# Changing a nanobody against a Cro/Cl family regulator

The target is a bacterial Cro/Cl family transcriptional regulator.

Target sequence: MTPEQALEKAILLAGGTSALSRCLGISSQAISQWSVVPAVRVNAVVKATGGKVKANQLRPDVFGAHSAA

Starting nanobody, numbered sequentially like the target: EVQLVESGGGLVQPGGSLRLSCAASGFTGRTIETYWVRQAPGKGLEWVATIDGNNGDTYYVDSVKGRFTISRDNAKKSLYLQMNSLRAEDTAVYYCARVDRVYDSSSGRYVNAYYRGQGTLVTVSS

Predicted complex (target, then binder):
Amino acid sequence: MTPEQALEKAILLAGGTSALSRCLGISSQAISQWSVVPAVRVNAVVKATGGKVKANQLRPDVFGAHSAA
Amino acid sequence: EVQLVESGGGLVQPGGSLRLSCAASGFTGRTIETYWVRQAPGKGLEWVATIDGNNGDTYYVDSVKGRFTISRDNAKKSLYLQMNSLRAEDTAVYYCARVDRVYDSSSGRYVNAYYRGQGTLVTVSS
């Protein structure tokens, strides 16, 4: 699942852009303009989905798992 | 030819300071975010700080607030991380990174492109 697909799934699970905007306390217009979840918003988006979309799915470049050293 | 080149890492004592630099070249897309992530030995990636590419707002992970400052110089195409009051838990490889909106000719659409440098090691040890 791409980060873009994870964003789409998160919006659906939260109940749409208006519902997600209320969870995050930002405008629905701001969310509509996202092509990727901003790094600062990732944890709030995860919470809004009840944890069904994970941080490393939304931004694997920021929250990706590490290979053991 | 896109490049992100980090510099400024090294060995420093607890309470010390370092300034990391990241030189960007060859980028033609619109920057969505430019940011630092770090990876401590044996651990996963941790987001450290971001500059929003549109409005320039800065954001930090809670563990570095008040100690680290992210900044950029658009004329020099450079990103910086000033790290003060360093602690042993700040020991990590620090990566400069960015996500840009770029035109993909094969799909005929704009897509997100992700870039990360090679990293610079910061060691905080007595």

All structures and binding effects here are computed, not measured.

## Step 1: V99->A + N112->S + Y114->V

Q: In the binder's CDR3 loop, V99 grazes target R59, N112 hydrogen-bonds to target E4 and S35, and Y114 rests against target D61. What happens when all three shrink?

A: Predicted affinity falls sharply, and no reliable complex emerges. Lost contact surface is a plausible cause. The starting design remains the current lead, on which each step builds until a variant outscores it.

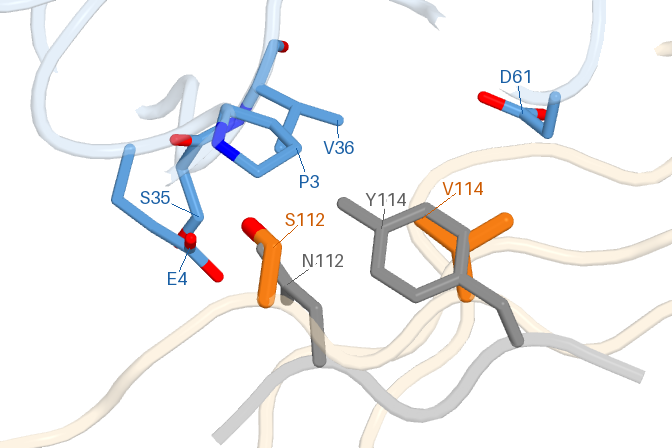
N112->S + Y114->V near target P3, E4, S35, V36 and D61, with old side chains gray, new ones orange and target residues blue. These views use one predicted model apiece and draw its polar contacts as dashes; the text counts only contacts that most of the models share.

## Step 2: T31->I + Y35->S + V111->R

Q: Binder Y35, in CDR1, hydrogen-bonds to target D61 and leans on target V62, while binder T31 and V111 make no lasting contact. How does replacing all three fare?

A: The variant scores above the current lead and takes its place. Binder S35 only brushes target V62, but binder W47, A97 and V99 gain packing against target F63, D61 and V36, respectively. Some contact with target S35 is lost. Removing the ring may let the surfaces settle together differently, though no change is tested alone.

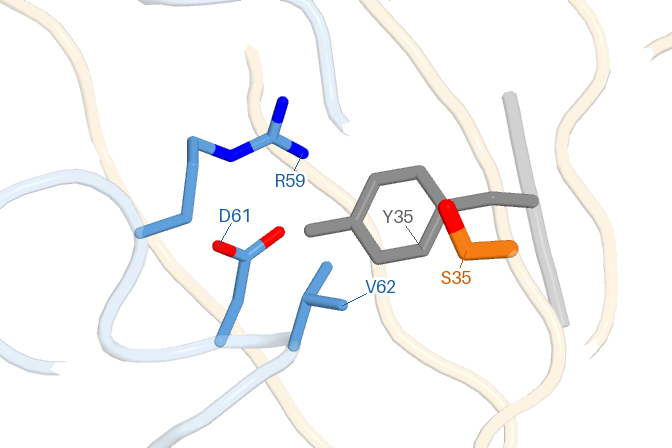
Y35->S beside target R59, D61 and V62.

## Step 3: I32->Q + A97->Y + N112->K

Q: Binder I32 skims target S35 and V36, and binder A97 sits against target D61. Binder N112 touches target V36 and hydrogen-bonds to target E4 and the S35 backbone. What do longer side chains do here?

A: They are predicted to weaken binding greatly, and the binder cannot be placed with confidence. Tyrosine may be too bulky for alanine's space, but the other changes could also contribute.

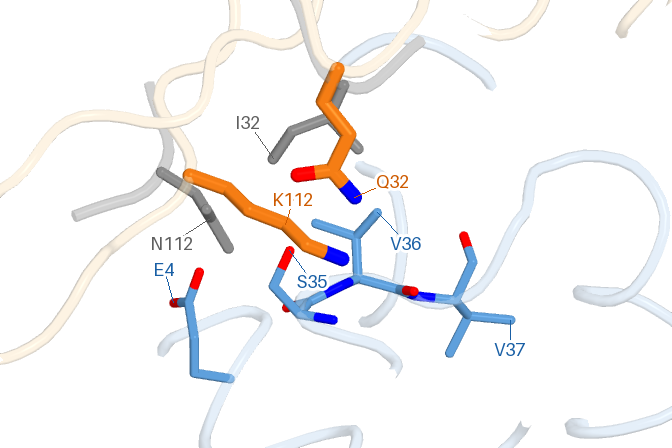
N112->K + I32->Q laid onto the earlier pose, near target E4, S35, V36 and V37.

## Step 4: I32->S + E33->A + V99->M

Q: Binder E33, in CDR1, forms a salt bridge with target R59, hydrogen-bonds to the target's A39 backbone and touches its P38. Binder I32 and V99 lie by target V36. What follows from changing the three together?

A: The result is far inferior by the score, with no dependable binding geometry. Alanine can make neither of glutamate's polar interactions, which makes it a likely contributor.

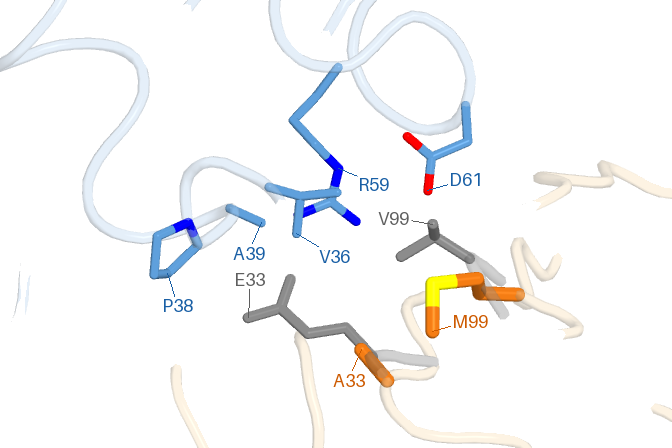
E33->A + V99->M laid onto the earlier pose, near target V36, P38, A39 and R59.

## Step 5: Y115->R

Q: Binder Y115, in CDR3, hardly reaches target D61. How does a positive charge near that acid fare?

A: Predicted affinity falls. The arginine also just grazes D61 and forms no salt bridge, while binder V99 and N112 lose their packing against target V36. The tyrosine may help by supporting the loop's shape.

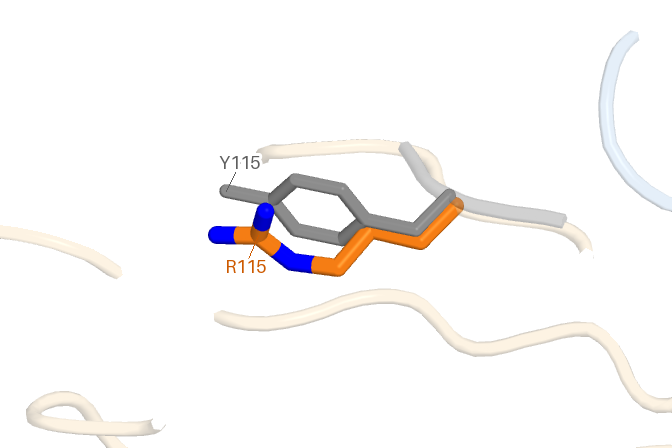
Y115->R, with no target residue close enough to be drawn.

## Step 6: N112->S

Q: Binder N112 links target E4, S35 and V36. What happens with serine, also polar but shorter, as the only change?

A: It scores below the current lead. Serine makes only faint contact with those three residues, and binder Y114 loses its hydrogen bond to target E4. Polarity apparently does not compensate for the reduced size.

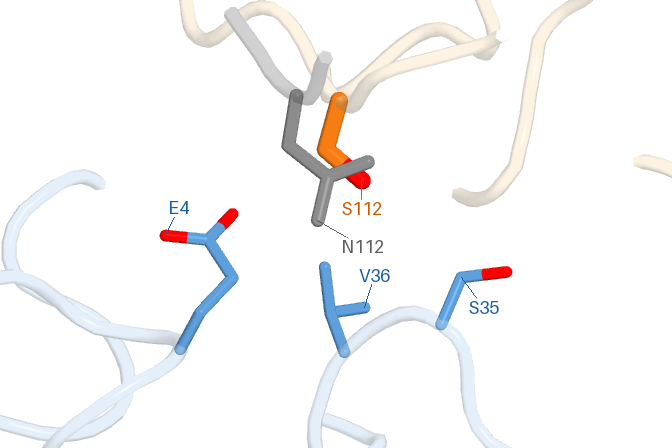
N112->S beside target E4, S35 and V36.

## Step 7: Y114->H

Q: In the current lead, binder Y114 lies across target P3, V36, P60 and D61 and hydrogen-bonds to target E4. What does a smaller ring do?

A: Predicted affinity drops steeply. Histidine packs against target D61 and hydrogen-bonds to it, but gives up the other contacts. The new bond seems a poor trade for covering that largely nonpolar patch.

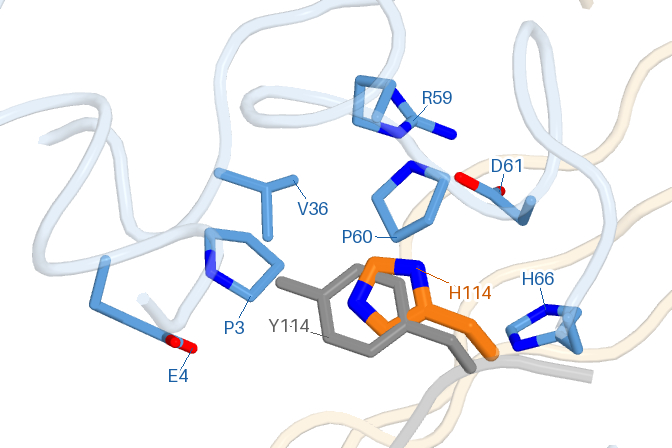
Y114->H among target P3, E4, V36, P60 and D61.

## Step 8: E33->R

Q: Binder E33 pairs with target R59 and the target's A39 backbone. What if its charge is reversed?

A: The variant scores far below the current lead and has no trustworthy placement. Arginine would face another positive charge and cannot accept a hydrogen bond as glutamate does, which probably explains the loss.

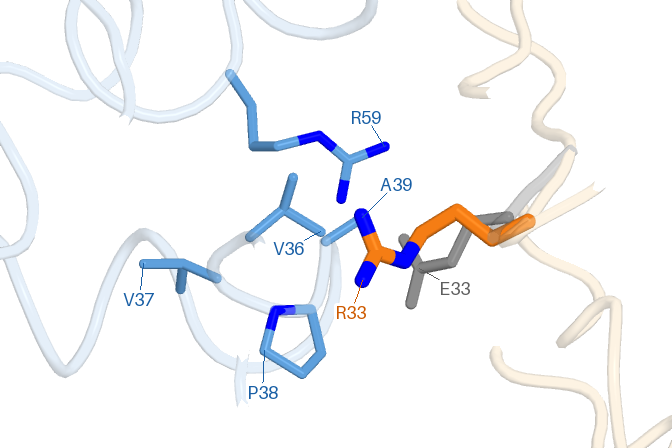
E33->R laid onto the earlier pose, near target P38, A39 and R59.

## Step 9: N112->S + A113->S + Y114->F

Q: Binder N112 and Y114 both hydrogen-bond to target E4, while A113 between them has no steady partner. How do two serines and a phenylalanine compare?

A: They are predicted to weaken binding. Binder F114 keeps the ring's packing but lacks the hydroxyl that reaches E4. Binder S112 bonds to E4 yet lets go of target S35 and V36. Either loss could account for the decline.

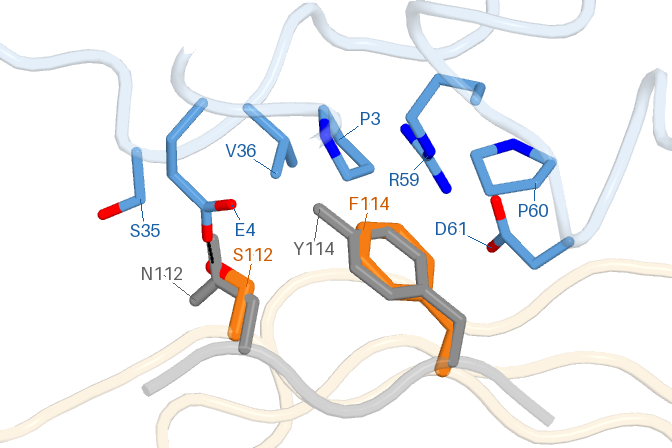
Y114->F + N112->S near target P3, E4, V36, P60 and D61.

## Step 10: S35->Y + V99->L + Y114->F

Q: Binder S35 brushes target V62, while binder V99 and Y114 both press on target V36. What happens when tyrosine returns to position 35 alongside two conservative changes?

A: The variant is inferior by the score. Binder Y35 regains its hydrogen bond to target D61, but the binder shifts and loses packing on target V36, P38 and F63. This suggests that overall fit matters more than the recovered bond.

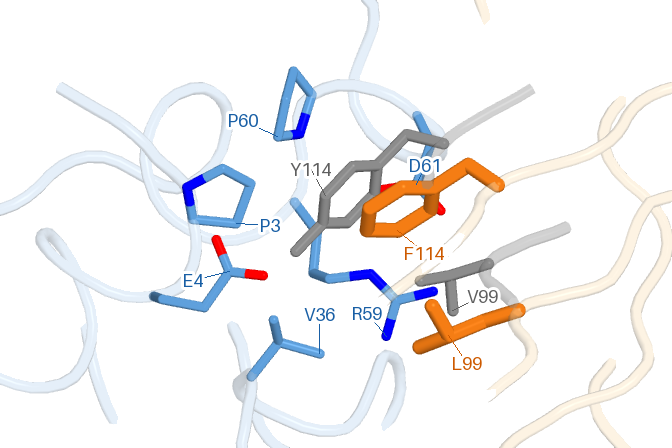
Y114->F + V99->L near target P3, V36, R59 and D61.

## Step 11: Y59->W

Q: Binder Y59, in CDR2, rests on target V40. What comes of enlarging the ring?

A: Predicted affinity rises, and the variant becomes the current lead. Binder W59 rests on the same valine and gains no new partner. Its broader ring probably covers that hydrophobic side chain more fully.

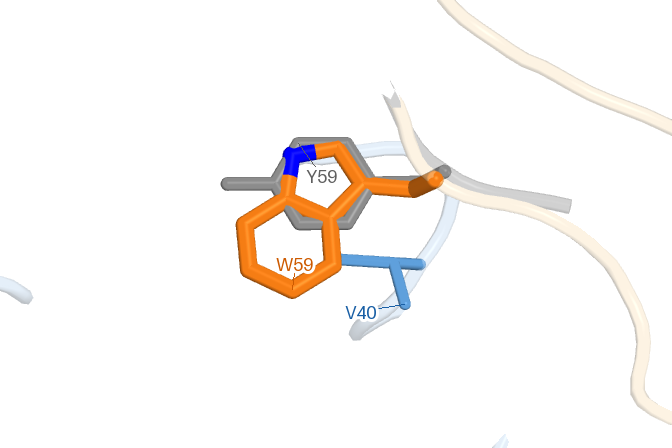
Y59->W against target V40.

## Step 12: T50->S + N112->D + Y114->N

Q: Binder T50, in CDR2, skims target A39, while binder N112 and Y114 share target E4 and V36. How does this trio of polar replacements fare?

A: It scores far below the current lead. Binder S50 still skims A39, but binder D112 puts a negative charge beside target E4, and binder N114 reaches only target P60 and D61. Repulsion and lost packing likely add up.

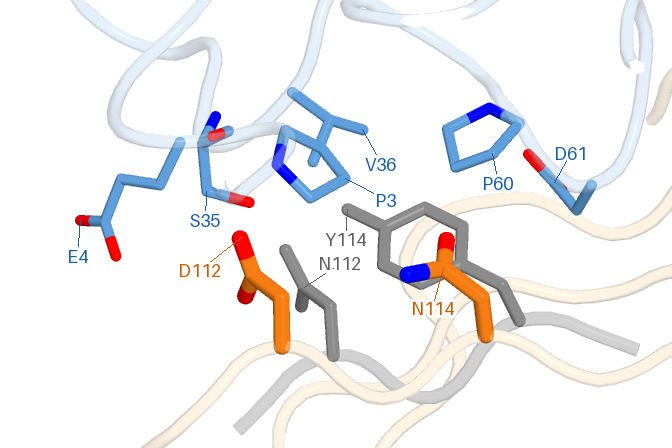
Y114->N + N112->D near target P3, E4, V36, P60 and D61.

## Step 13: I32->T + E33->D + N112->Q

Q: Binder I32 lightly touches target S35 and V36, while binder E33 and N112 bond to target R59 and E4, respectively. What if the first turns polar, the acid shortens and the amide lengthens?

A: Binding is predicted to weaken greatly, and no convincing complex is found. Polar interactions depend on distance, so keeping a chemical group while altering its reach may be enough to break them.

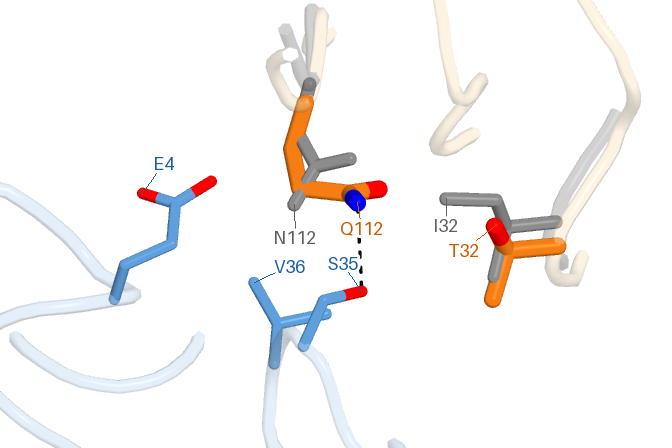
N112->Q + I32->T near target E4, S35 and V36.

## Step 14: I32->L + N112->S + Y114->F

Q: Binder I32 grazes target S35 and V36, and binder N112 and Y114 both pack against that valine. What happens when leucine joins the serine and phenylalanine pair?

A: Predicted affinity falls a long way. Binder S112 bonds to target E4, but binder F114 retains only target P3 and D61. Binder L45, A97 and V99 lose packing too, suggesting that the disturbance spreads across the interface.

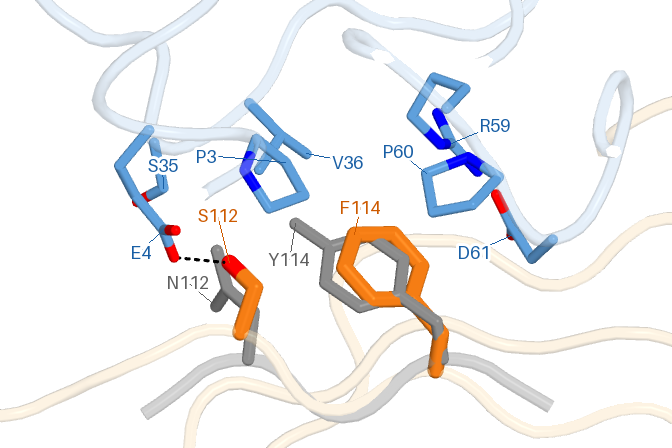
Y114->F + N112->S beside target P3, E4, S35, V36 and D61.

## Step 15: R98->F

Q: Binder R98, at the base of CDR3, has only marginal contact with target D61. Does an aromatic replacement matter?

A: By the score, it is far inferior. Binder F98 makes no steady contact, and binder E33, A97 and V99 lose packing despite gains at target S35 and V62. The arginine may act indirectly, through loop shape or its charge.

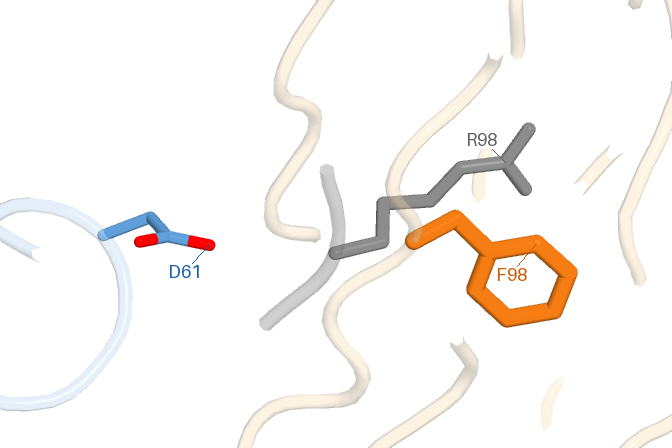
R98->F near target D61.

## Step 16: Y114->P

Q: Binder Y114 spans target P3, E4, V36, P60 and D61. What does compact, rigid proline do in its place?

A: The design scores far below the current lead. Proline keeps only target P60 and D61. Binder N112 adds packing against target E4, but that apparently cannot replace the ring's cover of target P3 and V36.

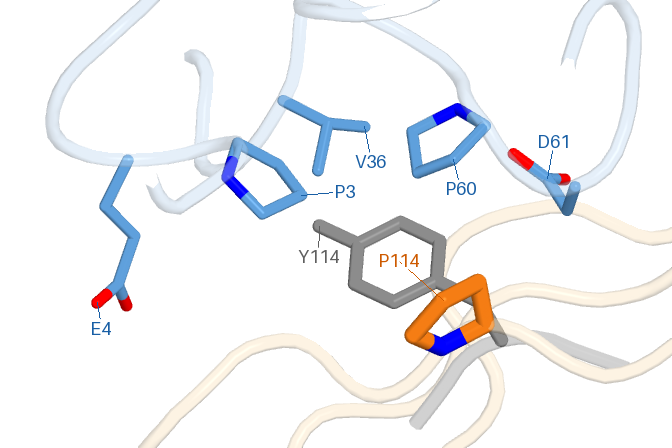
Y114->P among target P3, E4, V36, P60 and D61.

## Step 17: S107->T + N112->V + Y114->P

Q: Binder S107 has no stable contact, N112 bonds to target E4 and S35, and Y114 covers the patch around target P3. How does proline fare with valine and threonine accompanying it?

A: The combination is predicted to strengthen binding and becomes the current lead. Binder V112 packs against target P3, E4 and V36, and its backbone hydrogen-bonds to E4. Binder P114 holds target P60 and D61, and binder E33 gains packing on target R59.

Valine seems to cover what proline leaves bare, which would explain why a change that is costly alone works in company. Binder T107 has no steady contact, though an indirect contribution cannot be excluded.

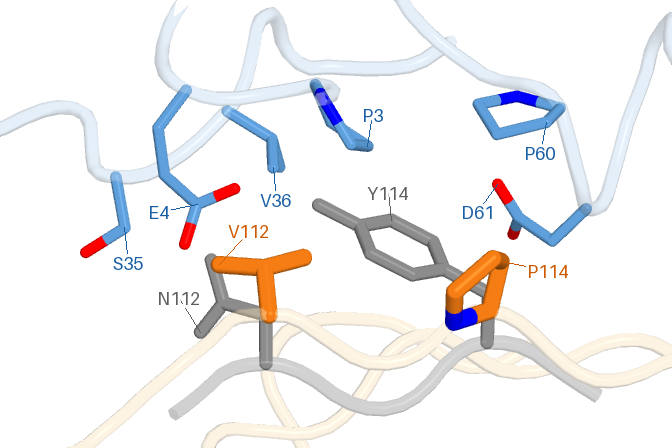
Y114->P + N112->V near target P3, E4, V36, P60 and D61.

## Step 18: V112->S + A113->R + P114->F

Q: Binder V112 covers target P3, E4 and V36, binder P114 covers target P60 and D61, and binder A113 has no regular partner. What if serine, arginine and an aromatic ring take over this stretch?

A: A large fall in predicted affinity follows. Binder F114 spans the patch, S112 bonds to target E4 and R113 finds no partner, while binder E33 loses its packing on target R59. Losing valine's bulk and proline's rigidity may matter, but the contacts do not fully explain so large a drop.

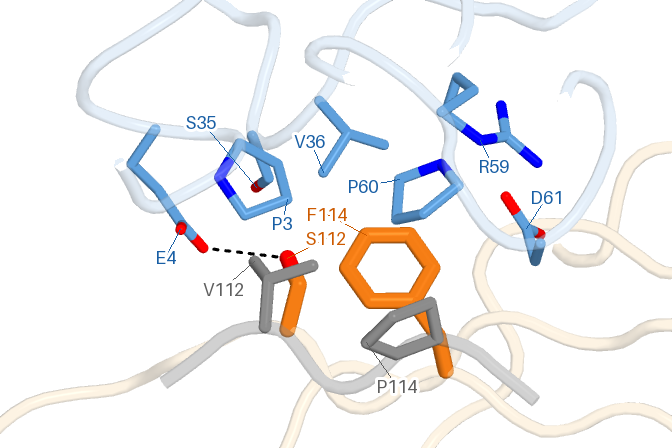
P114->F + V112->S near target P3, E4, V36, R59, P60 and D61.

## Step 19: I31->V + S35->Y + V112->S

Q: Binder I31 has no lasting contact, binder S35 brushes target R59 and V62, and binder V112 lies on target P3, E4 and V36. What results from enlarging position 35 while trimming the others?

A: The variant scores far below the current lead. Binder Y35 and S112 hydrogen-bond to target D61 and E4, respectively, but the binder shifts. Valine's packing disappears, along with packing by binder E33, L45 and A97. Both returns of Y35 come with a shift, hinting that its bulk alters how the binder sits.

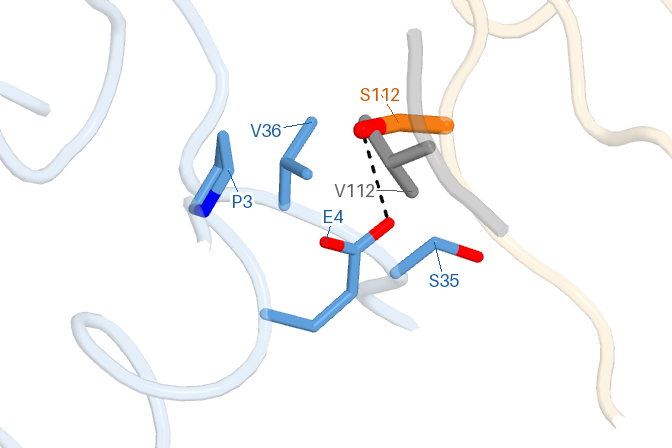
V112->S beside target P3, E4, S35 and V36.

## The resulting design

The best design comes from step 17 and scores far above the start, with a confidently predicted interface. It carries T31->I + Y35->S + Y59->W + S107->T + V111->R + N112->V + Y114->P.

Final sequence: EVQLVESGGGLVQPGGSLRLSCAASGFTGRIIETSWVRQAPGKGLEWVATIDGNNGDTWYVDSVKGRFTISRDNAKKSLYLQMNSLRAEDTAVYYCARVDRVYDSSTGRYRVAPYRGQGTLVTVSS

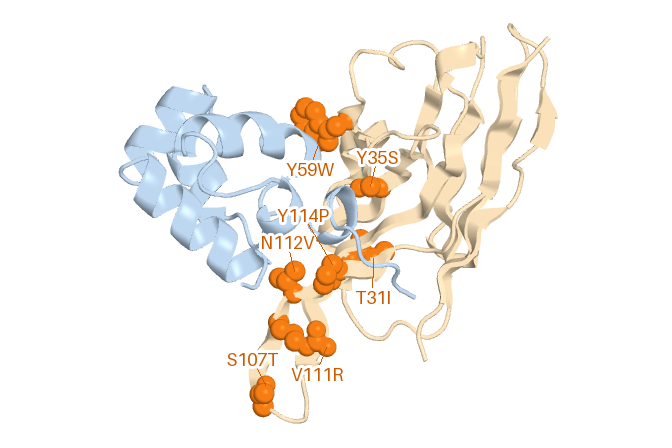
The final complex, with the target pale blue, the binder pale orange and side chains that differ from the start as orange spheres.

## What this target wants from a binder

The predictions favor glutamate at binder position 33, facing target R59 and the A39 backbone. Nearby, the binder's hydrophobic framework residues V37, L45 and W47 cover target V62 and F63, although no step tests them. Against target V40, tryptophan is preferred to tyrosine at binder position 59. The best designs also keep compact side chains at binder S35, A97 and V99, though these are only varied alongside other changes.

Binder positions 112 and 114 are best chosen as a pair that covers target P3, E4, V36, P60 and D61. Asparagine with tyrosine does this, and valine with proline does it in the top-scoring design.

The predictions disfavor like charges facing target R59 or E4, serine at binder position 112, and shrinking position 114 without covering the surface it leaves. They also favor keeping binder R98 and Y115, whose tested replacements lower predicted affinity even though both residues scarcely meet the target.